The binder covered a surface of the target, an HNH domain-containing protein, made of two neighboring parts: an N-terminal loop bearing a pair of phenylalanines, and a helix whose exposed face mixed hydrophobic, polar and charged side chains.

Target sequence: MSRYNRYMSKLQSDTDCCFFCGSPRMLEWHHIFGAANKKNSEKYGLMVRLCHNCHNEPPHGVHHNAELMRSLRRHGQIVFEETHSREEFRKIFGRNYIEAD

The starting design was a 93-residue minibinder: MSKGAAVRLAKRLSKKKSKEDQRKIVELAKELEESGKDLEKLKEIGKELLKYMSLADAINLMKPGVLINYPDIKKAAEAMDEILEEMRKAKKQ

In silico complex, binder last:
């Protein structure tokens, strides 16, 4: 198994394709919450596989589109909250990406 | 996002399901790609997918479909946010 089977994803049951476009080519792991929260993303499976184009390539890559990045982080919180509380999410990740009901 | 991406993903996500369930999921993916910017139709497709797959997989499938229908990335993200919220609320009920 290659290094791209190193992480687990709670967002993708099939990690052999891009989370955005379905392409099986040039897949890279993406931490939904980066920086200080990289280990938390890994621990809770808030990880997705993205093809190079959807990960880092302008103009459509998630790192070049703040709106897509925020939407992806909201998606991560939604999945986390299937098994954890909103309060747990806020304590671990430091902010809330979902509007209160 | 190229046409057919959501249908191809639907086939991958449903390959271990019954043939009948796979057919329904693929039909929904086709409807998704053909919905244009009809946000209410897109929300209904997202909720219908929850009958056949997990919340995580259903949201995954919606993404290429929304990106096909909304070439403006800012508009696509806005539409996706509304669809995801509708699906989240539906799952909780």

Binder helix 4 lay against the target loop around F19 and F20, while helix 5 followed the target helix from E67 to I78. All structures and binding outcomes here were predictions drawn from a modeled interface, and none was measured. Each variant was compared with its parent, the best design up to that point.

## D57Y

Binder D57, in helix 4, hydrogen-bonded to the backbone and side chain of target S13. Changing it to tyrosine was computed to be unfavorable. The ring rested against target L11, Q12 and S13 without those bonds, and binder A56 and P64 lost their contacts. A short polar group probably suited this loop better.

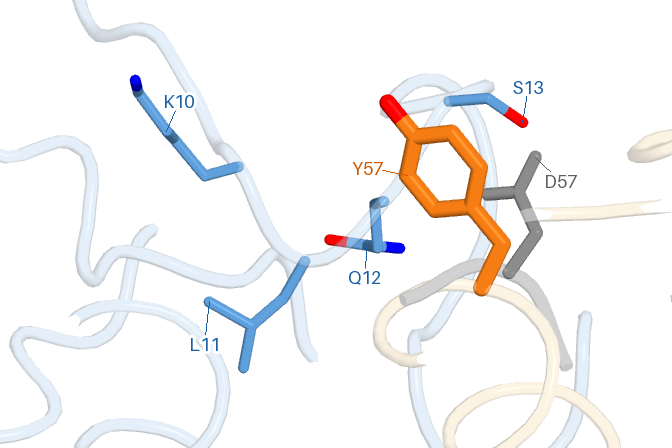
D57Y beside target L11, Q12 and S13, with the old side chain gray, the new one orange and target residues blue. In every panel, a dashed line is a polar contact in that particular model; the description keeps to bonds found in a majority of the models.

## D81S/R88M

In helix 5, D81 hydrogen-bonded to target S71 and paired with target R74, while R88 paired with target D101 and touched target I78 and I98. The double mutation scored far below the parent. S81 hydrogen-bonded to target R74 and M88 still met target I78, but both salt bridges were gone. That was the likely cost, though neither mutation was isolated.

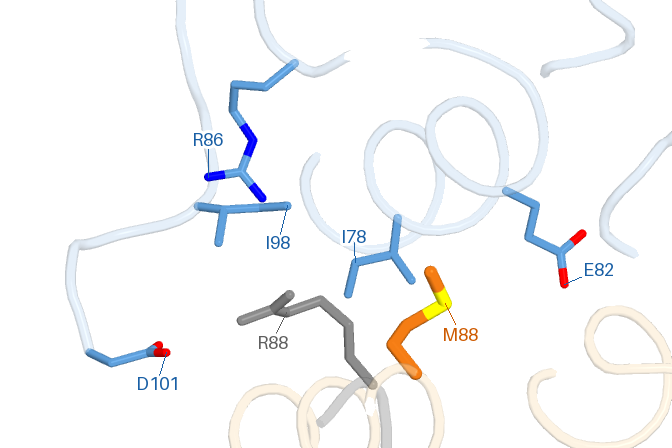
R88M with target I78, R86, I98 and D101.

## K74M

Binder K74, in helix 5, lay against target E67. The predicted effect of methionine was negative. It kept the same contact, which suggested that lysine's positive charge helped near the glutamate.

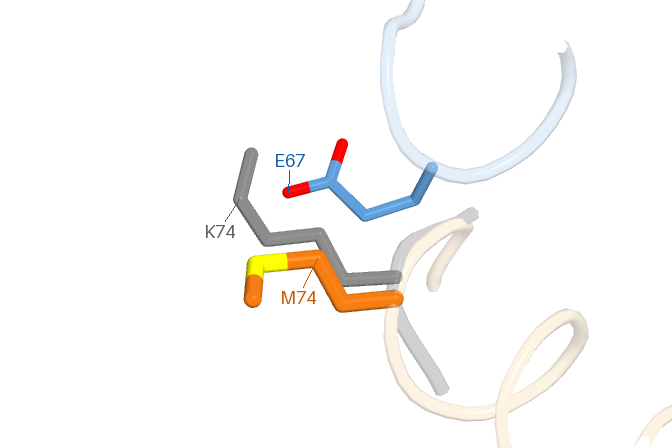
K74M next to target E67.

## P64M/K91R

P64, in helix 4, touched target F20, and K91, in helix 5, only grazed target E82. This variant ranked higher and became the parent. M64 extended across target F20, C21 and G22, and R91 formed a salt bridge with target E82. Binder K92 also paired with target D101, and binder K63 hydrogen-bonded to target S71. Better loop coverage, added charge pairing or both could have explained the gain.

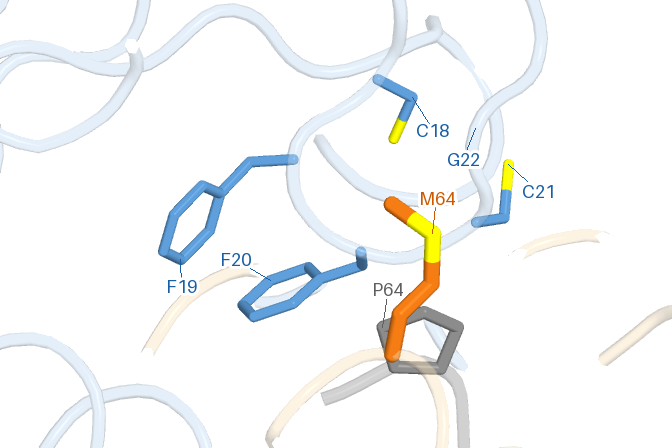
P64M with target F20, C21 and G22.

## L84W

Binder L84, in helix 5, sat against target H75 and I78. Tryptophan scored below the parent. It retained only the contact with target I78, and binder K63 shifted from target S71 and H75 toward the backbone of target F19. The large ring may have disturbed the packing between the helices.

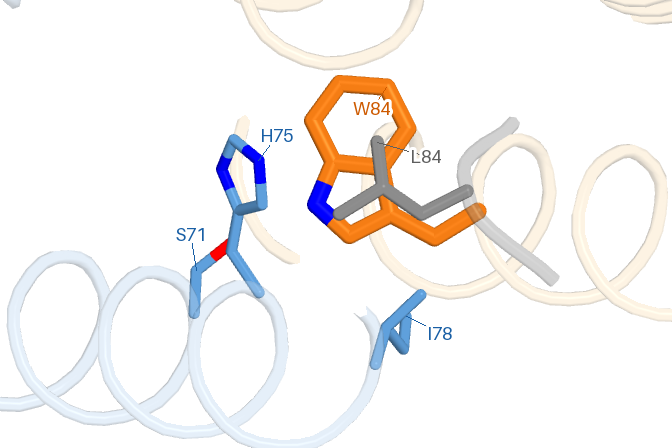
L84W near target S71, H75 and I78.

## L84F

The same leucine, in contact with target H75 and I78, was changed to phenylalanine. The variant ranked lower. F84 merely brushed target I78, and binder A56, D57 and K63 lost interactions. Together, the two substitutions suggested that rigid aromatic rings fitted here less well than leucine.

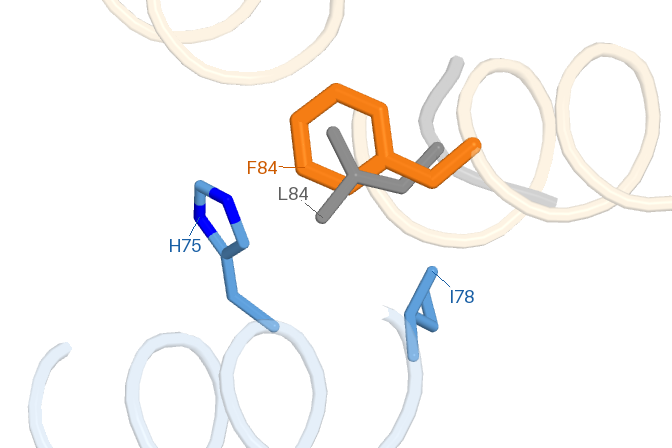
L84F with target H75 and I78.

## L55S

L55, in helix 4, rested on target I78 and E82. Serine was computed to be favorable and was carried forward. It made only marginal contact with target E82, while binder M80 gained contact with target L68 and binder D57 and R88 lost some of theirs. A small polar group may have suited the neighboring carboxylate better, although the contacts did not clearly explain the gain.

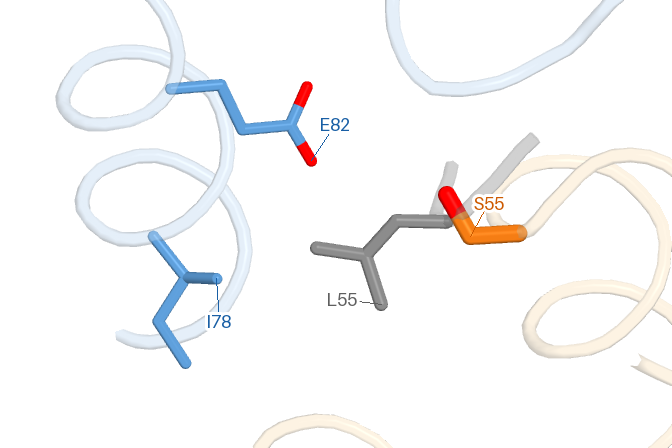
L55S beside target I78 and E82.

## I73L

Binder I73, in helix 5, nestled among target H60, N65 and L68. The predicted effect of leucine was strongly negative. It still met target H60 and N65 but no longer reached L68. In this parent, isoleucine's branching apparently gave the better fit.

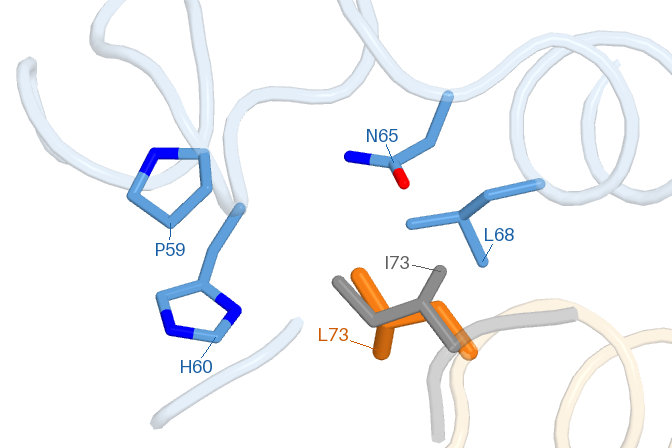
I73L among target H60, N65 and L68.

## L67F

Binder L67, in helix 4, leaned on target F20. The phenylalanine variant ranked far lower. Its ring kept that contact and added target L68, which binder M80 no longer touched. Crowding was a possible cause, but this exchange did not readily account for so large a drop.

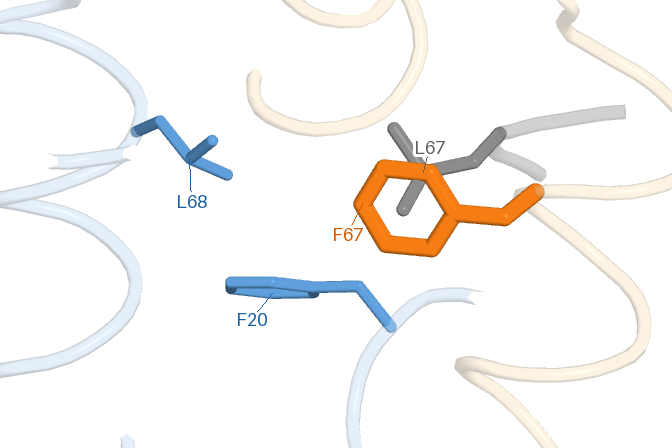
L67F with target F20 and L68.

## D81T

Binder D81 held target S71 by a hydrogen bond and target R74 by a salt bridge. Threonine was computed to be highly unfavorable, and the binder could not be placed reliably. Both neutral replacements tried here belonged to much poorer variants, suggesting that the carboxylate mattered.

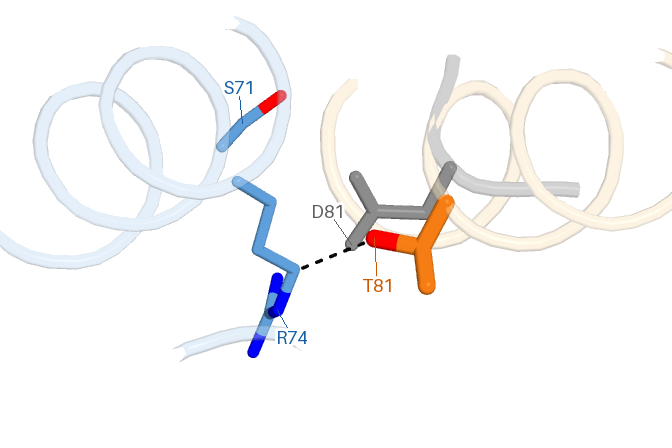
D81T with target S71 and R74.

## I59T/M64L

In helix 4, I59 touched target H75, and M64 spanned target F20, C21 and G22. The pair scored far below the parent. T59 still met target H75, whereas L64 reached only target C21. Leucine's shorter reach or threonine's smaller hydrophobic surface could have been responsible.

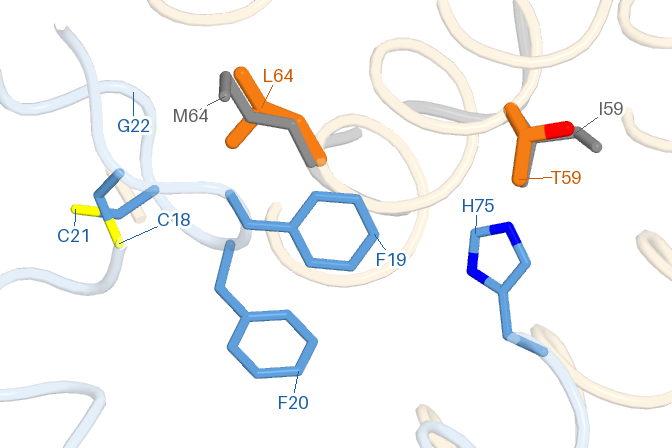
I59T/M64L with target F20, C21, G22 and H75.

## M64R

Binder M64, lying along target F20 to G22, was replaced by arginine. The predicted effect was large and negative. R64 hydrogen-bonded to the backbone of target C18 and F20 but left G22, and binder M80 lost target L68. The new bonds perhaps failed to repay the cost of drawing a charged group out of water.

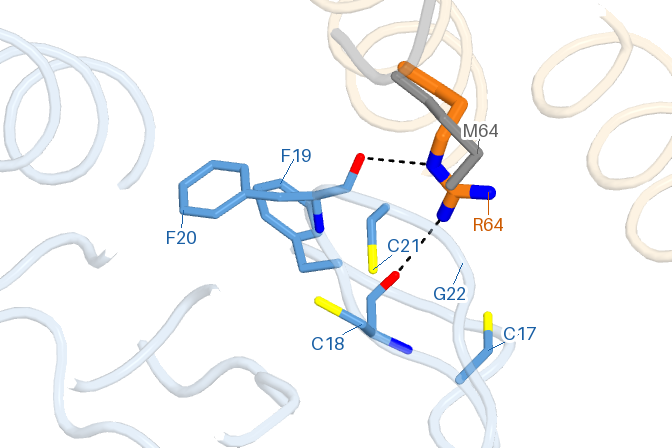
M64R along target C18, F20, C21 and G22.

## A77L

A77, in helix 5, sat against target E67. The leucine variant ranked much lower and gave no dependable model of the complex. The helices probably approached too closely here to admit a larger side chain.

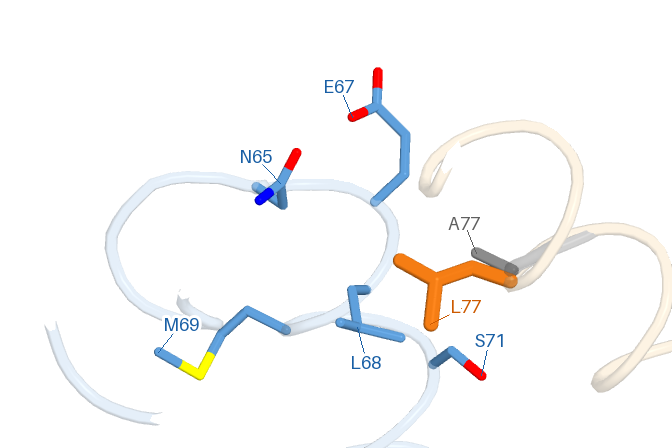
A77L laid onto the parent's pose, near target E67, L68 and S71.

## R12V/L67F

Binder R12, in helix 1, formed a salt bridge with target D14, and binder L67 touched target F20. The combination was computed to be very unfavorable, and its binding geometry was uncertain. Valine could not supply the charge pair, but L67F alone had already been costly, so the effect of R12V remained unknown.

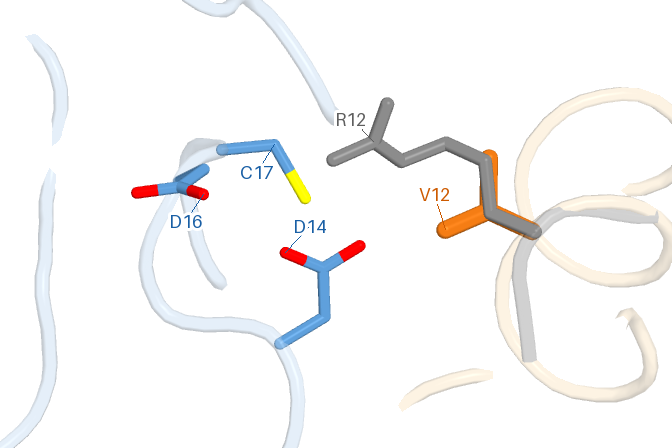
R12V laid onto the parent's pose, near target D14, D16 and C17.

## A5F/I59H

A5, in helix 1, scarcely reached target C21, while I59 lay on target H75. This variant scored far below the parent. F5 remained peripheral, H59 added a hydrogen bond to target H75, and binder M64 lost target F20. Both polar replacements of I59 occurred in much poorer variants, hinting at a hydrophobic preference, but each came with a second mutation.

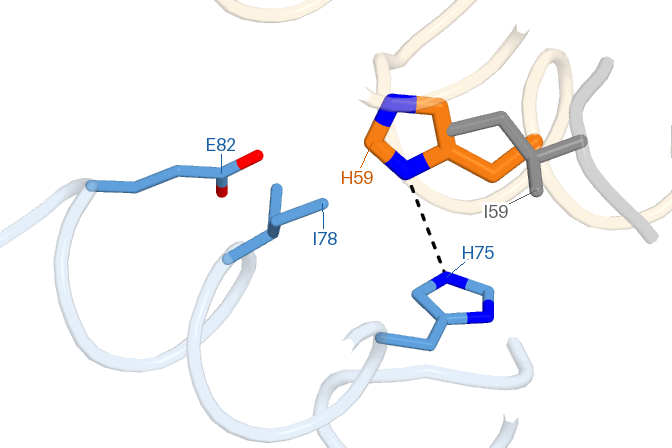
I59H with target H75, I78 and E82.

## A56L

Binder A56, in helix 4, contacted target L11. The predicted effect of leucine was sharply negative. It spread onto target Q12 and S13, and binder N60 gained a hydrogen bond to the backbone of target L11, but binder M64 slipped off target F20. The added bulk may have shifted how helix 4 sat on the loop.

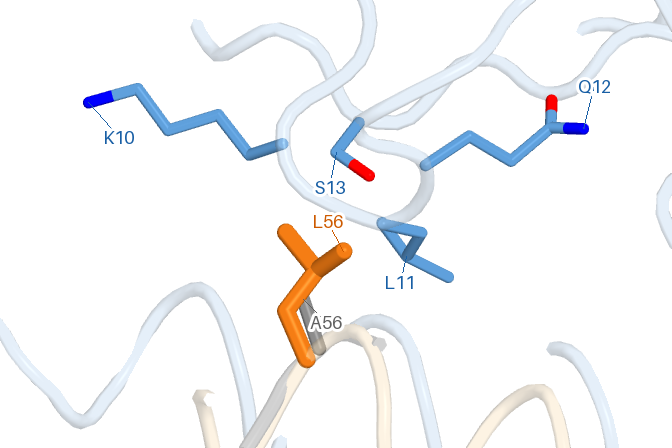
A56L beside target L11, Q12 and S13.

## N60V/M64K

Binder N60, in helix 4, touched target F19 and hydrogen-bonded to its backbone, while M64 covered target F20 to G22. The variant ranked far lower, with no trustworthy placement on the target. Valine's side chain could not make that bond, and lysine put a charge where arginine had fared badly. Either could have contributed.

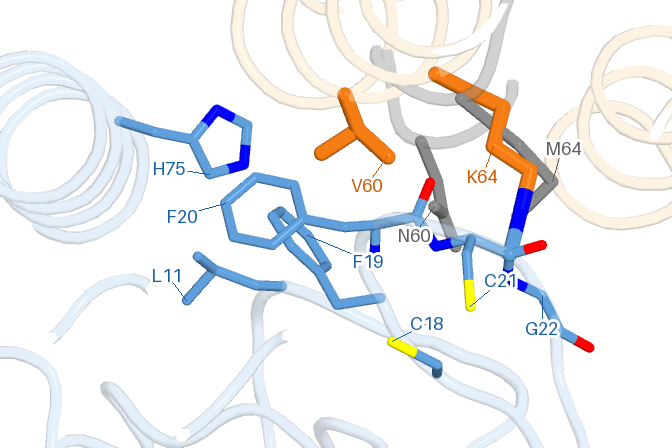
N60V/M64K with target F19, F20, C21 and G22.

## K63F

In the parent, K63 of helix 4 touched target F19 and H75 and hydrogen-bonded to the latter. Phenylalanine scored above the parent and was kept. Its ring contacted target F19, F20, L68, S71 and H75, apparently filling a largely hydrophobic site between loop and helix. Binder L67 gained target L68, and the backbone of binder A77 hydrogen-bonded to target S71. The predicted gain came even though binder M64 lost target F20 and C21, and binder M80 lost target L68.

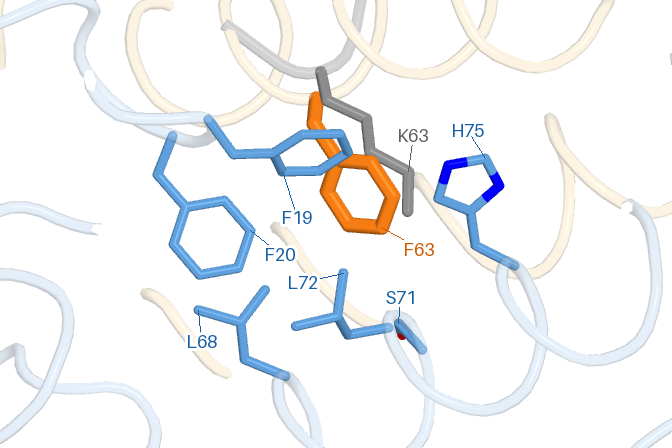
K63F among target F19, F20, L68, S71 and H75.

## N60H/I73L

Binder N60 bonded to the backbone of target F19, and binder I73 met target H60, N65 and L68. The double mutation ranked about level with the parent, which was retained. The new histidine preserved the backbone bond and added contact with target Q12, while L73 again missed target L68. Histidine may have offset the leucine's cost, or F63 may have made that cost smaller by covering target L68 itself.

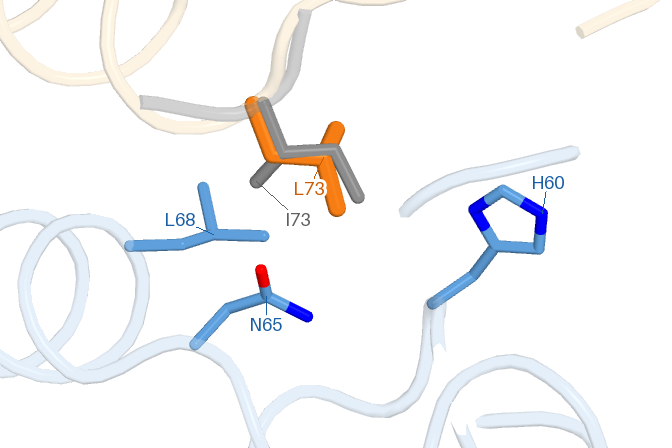
I73L with target H60, N65 and L68.

## The resulting design

The best design carried L55S/K63F/P64M/K91R and ranked far higher than the start, with a confidently predicted interface.

Its sequence was: MSKGAAVRLAKRLSKKKSKEDQRKIVELAKELEESGKDLEKLKEIGKELLKYMSSADAINLMFMGVLINYPDIKKAAEAMDEILEEMRKARKQ

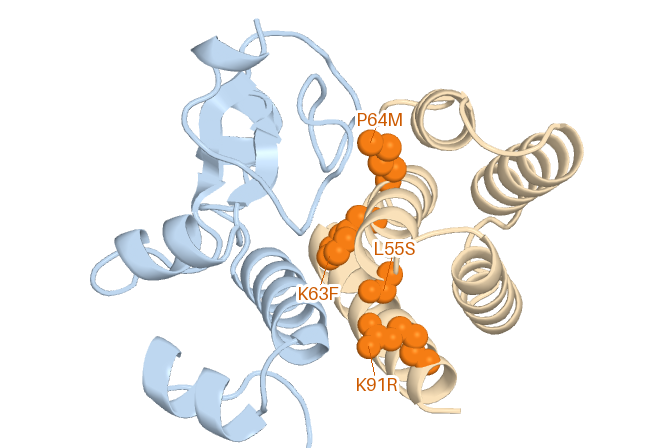
The whole final complex, with the target pale blue, the binder pale orange and side chains that differ from the start as orange spheres.

## What the predictions favored

At the center, the predictions favored phenylalanine at binder position 63, joining target F19 and F20 to the target helix. Aliphatic binder residues surrounded it: I59, L67, I73 and L84. Along the target loop, the preferred design had a small A56 and hydrogen-bonding side chains at 57 and 60, facing target S13 and the F19 backbone. Methionine was preferred to arginine at 64, although it was not retested after K63F reduced its contacts.

Around this core, the models favored complementary charge, most clearly binder D81 against target R74 and binder K74 near target E67. Binder R12 paired with target D14, R91 with target E82, and R88 and K92 with target D101, though their separate contributions were not isolated. At binder position 55, serine was preferred to leucine and ultimately hydrogen-bonded to target E82.

The predictions argued against extra bulk at binder positions 56 and 77, aromatic rings at 57, 67 and 84, positive charge at 64, and removing the charge at 74 or 81. Leucine at 73 was a risk that depended on the accompanying mutations. Several poorer variants gained contacts at the mutated site while other binder residues lost theirs, so a larger local footprint alone was a poor guide to predicted binding.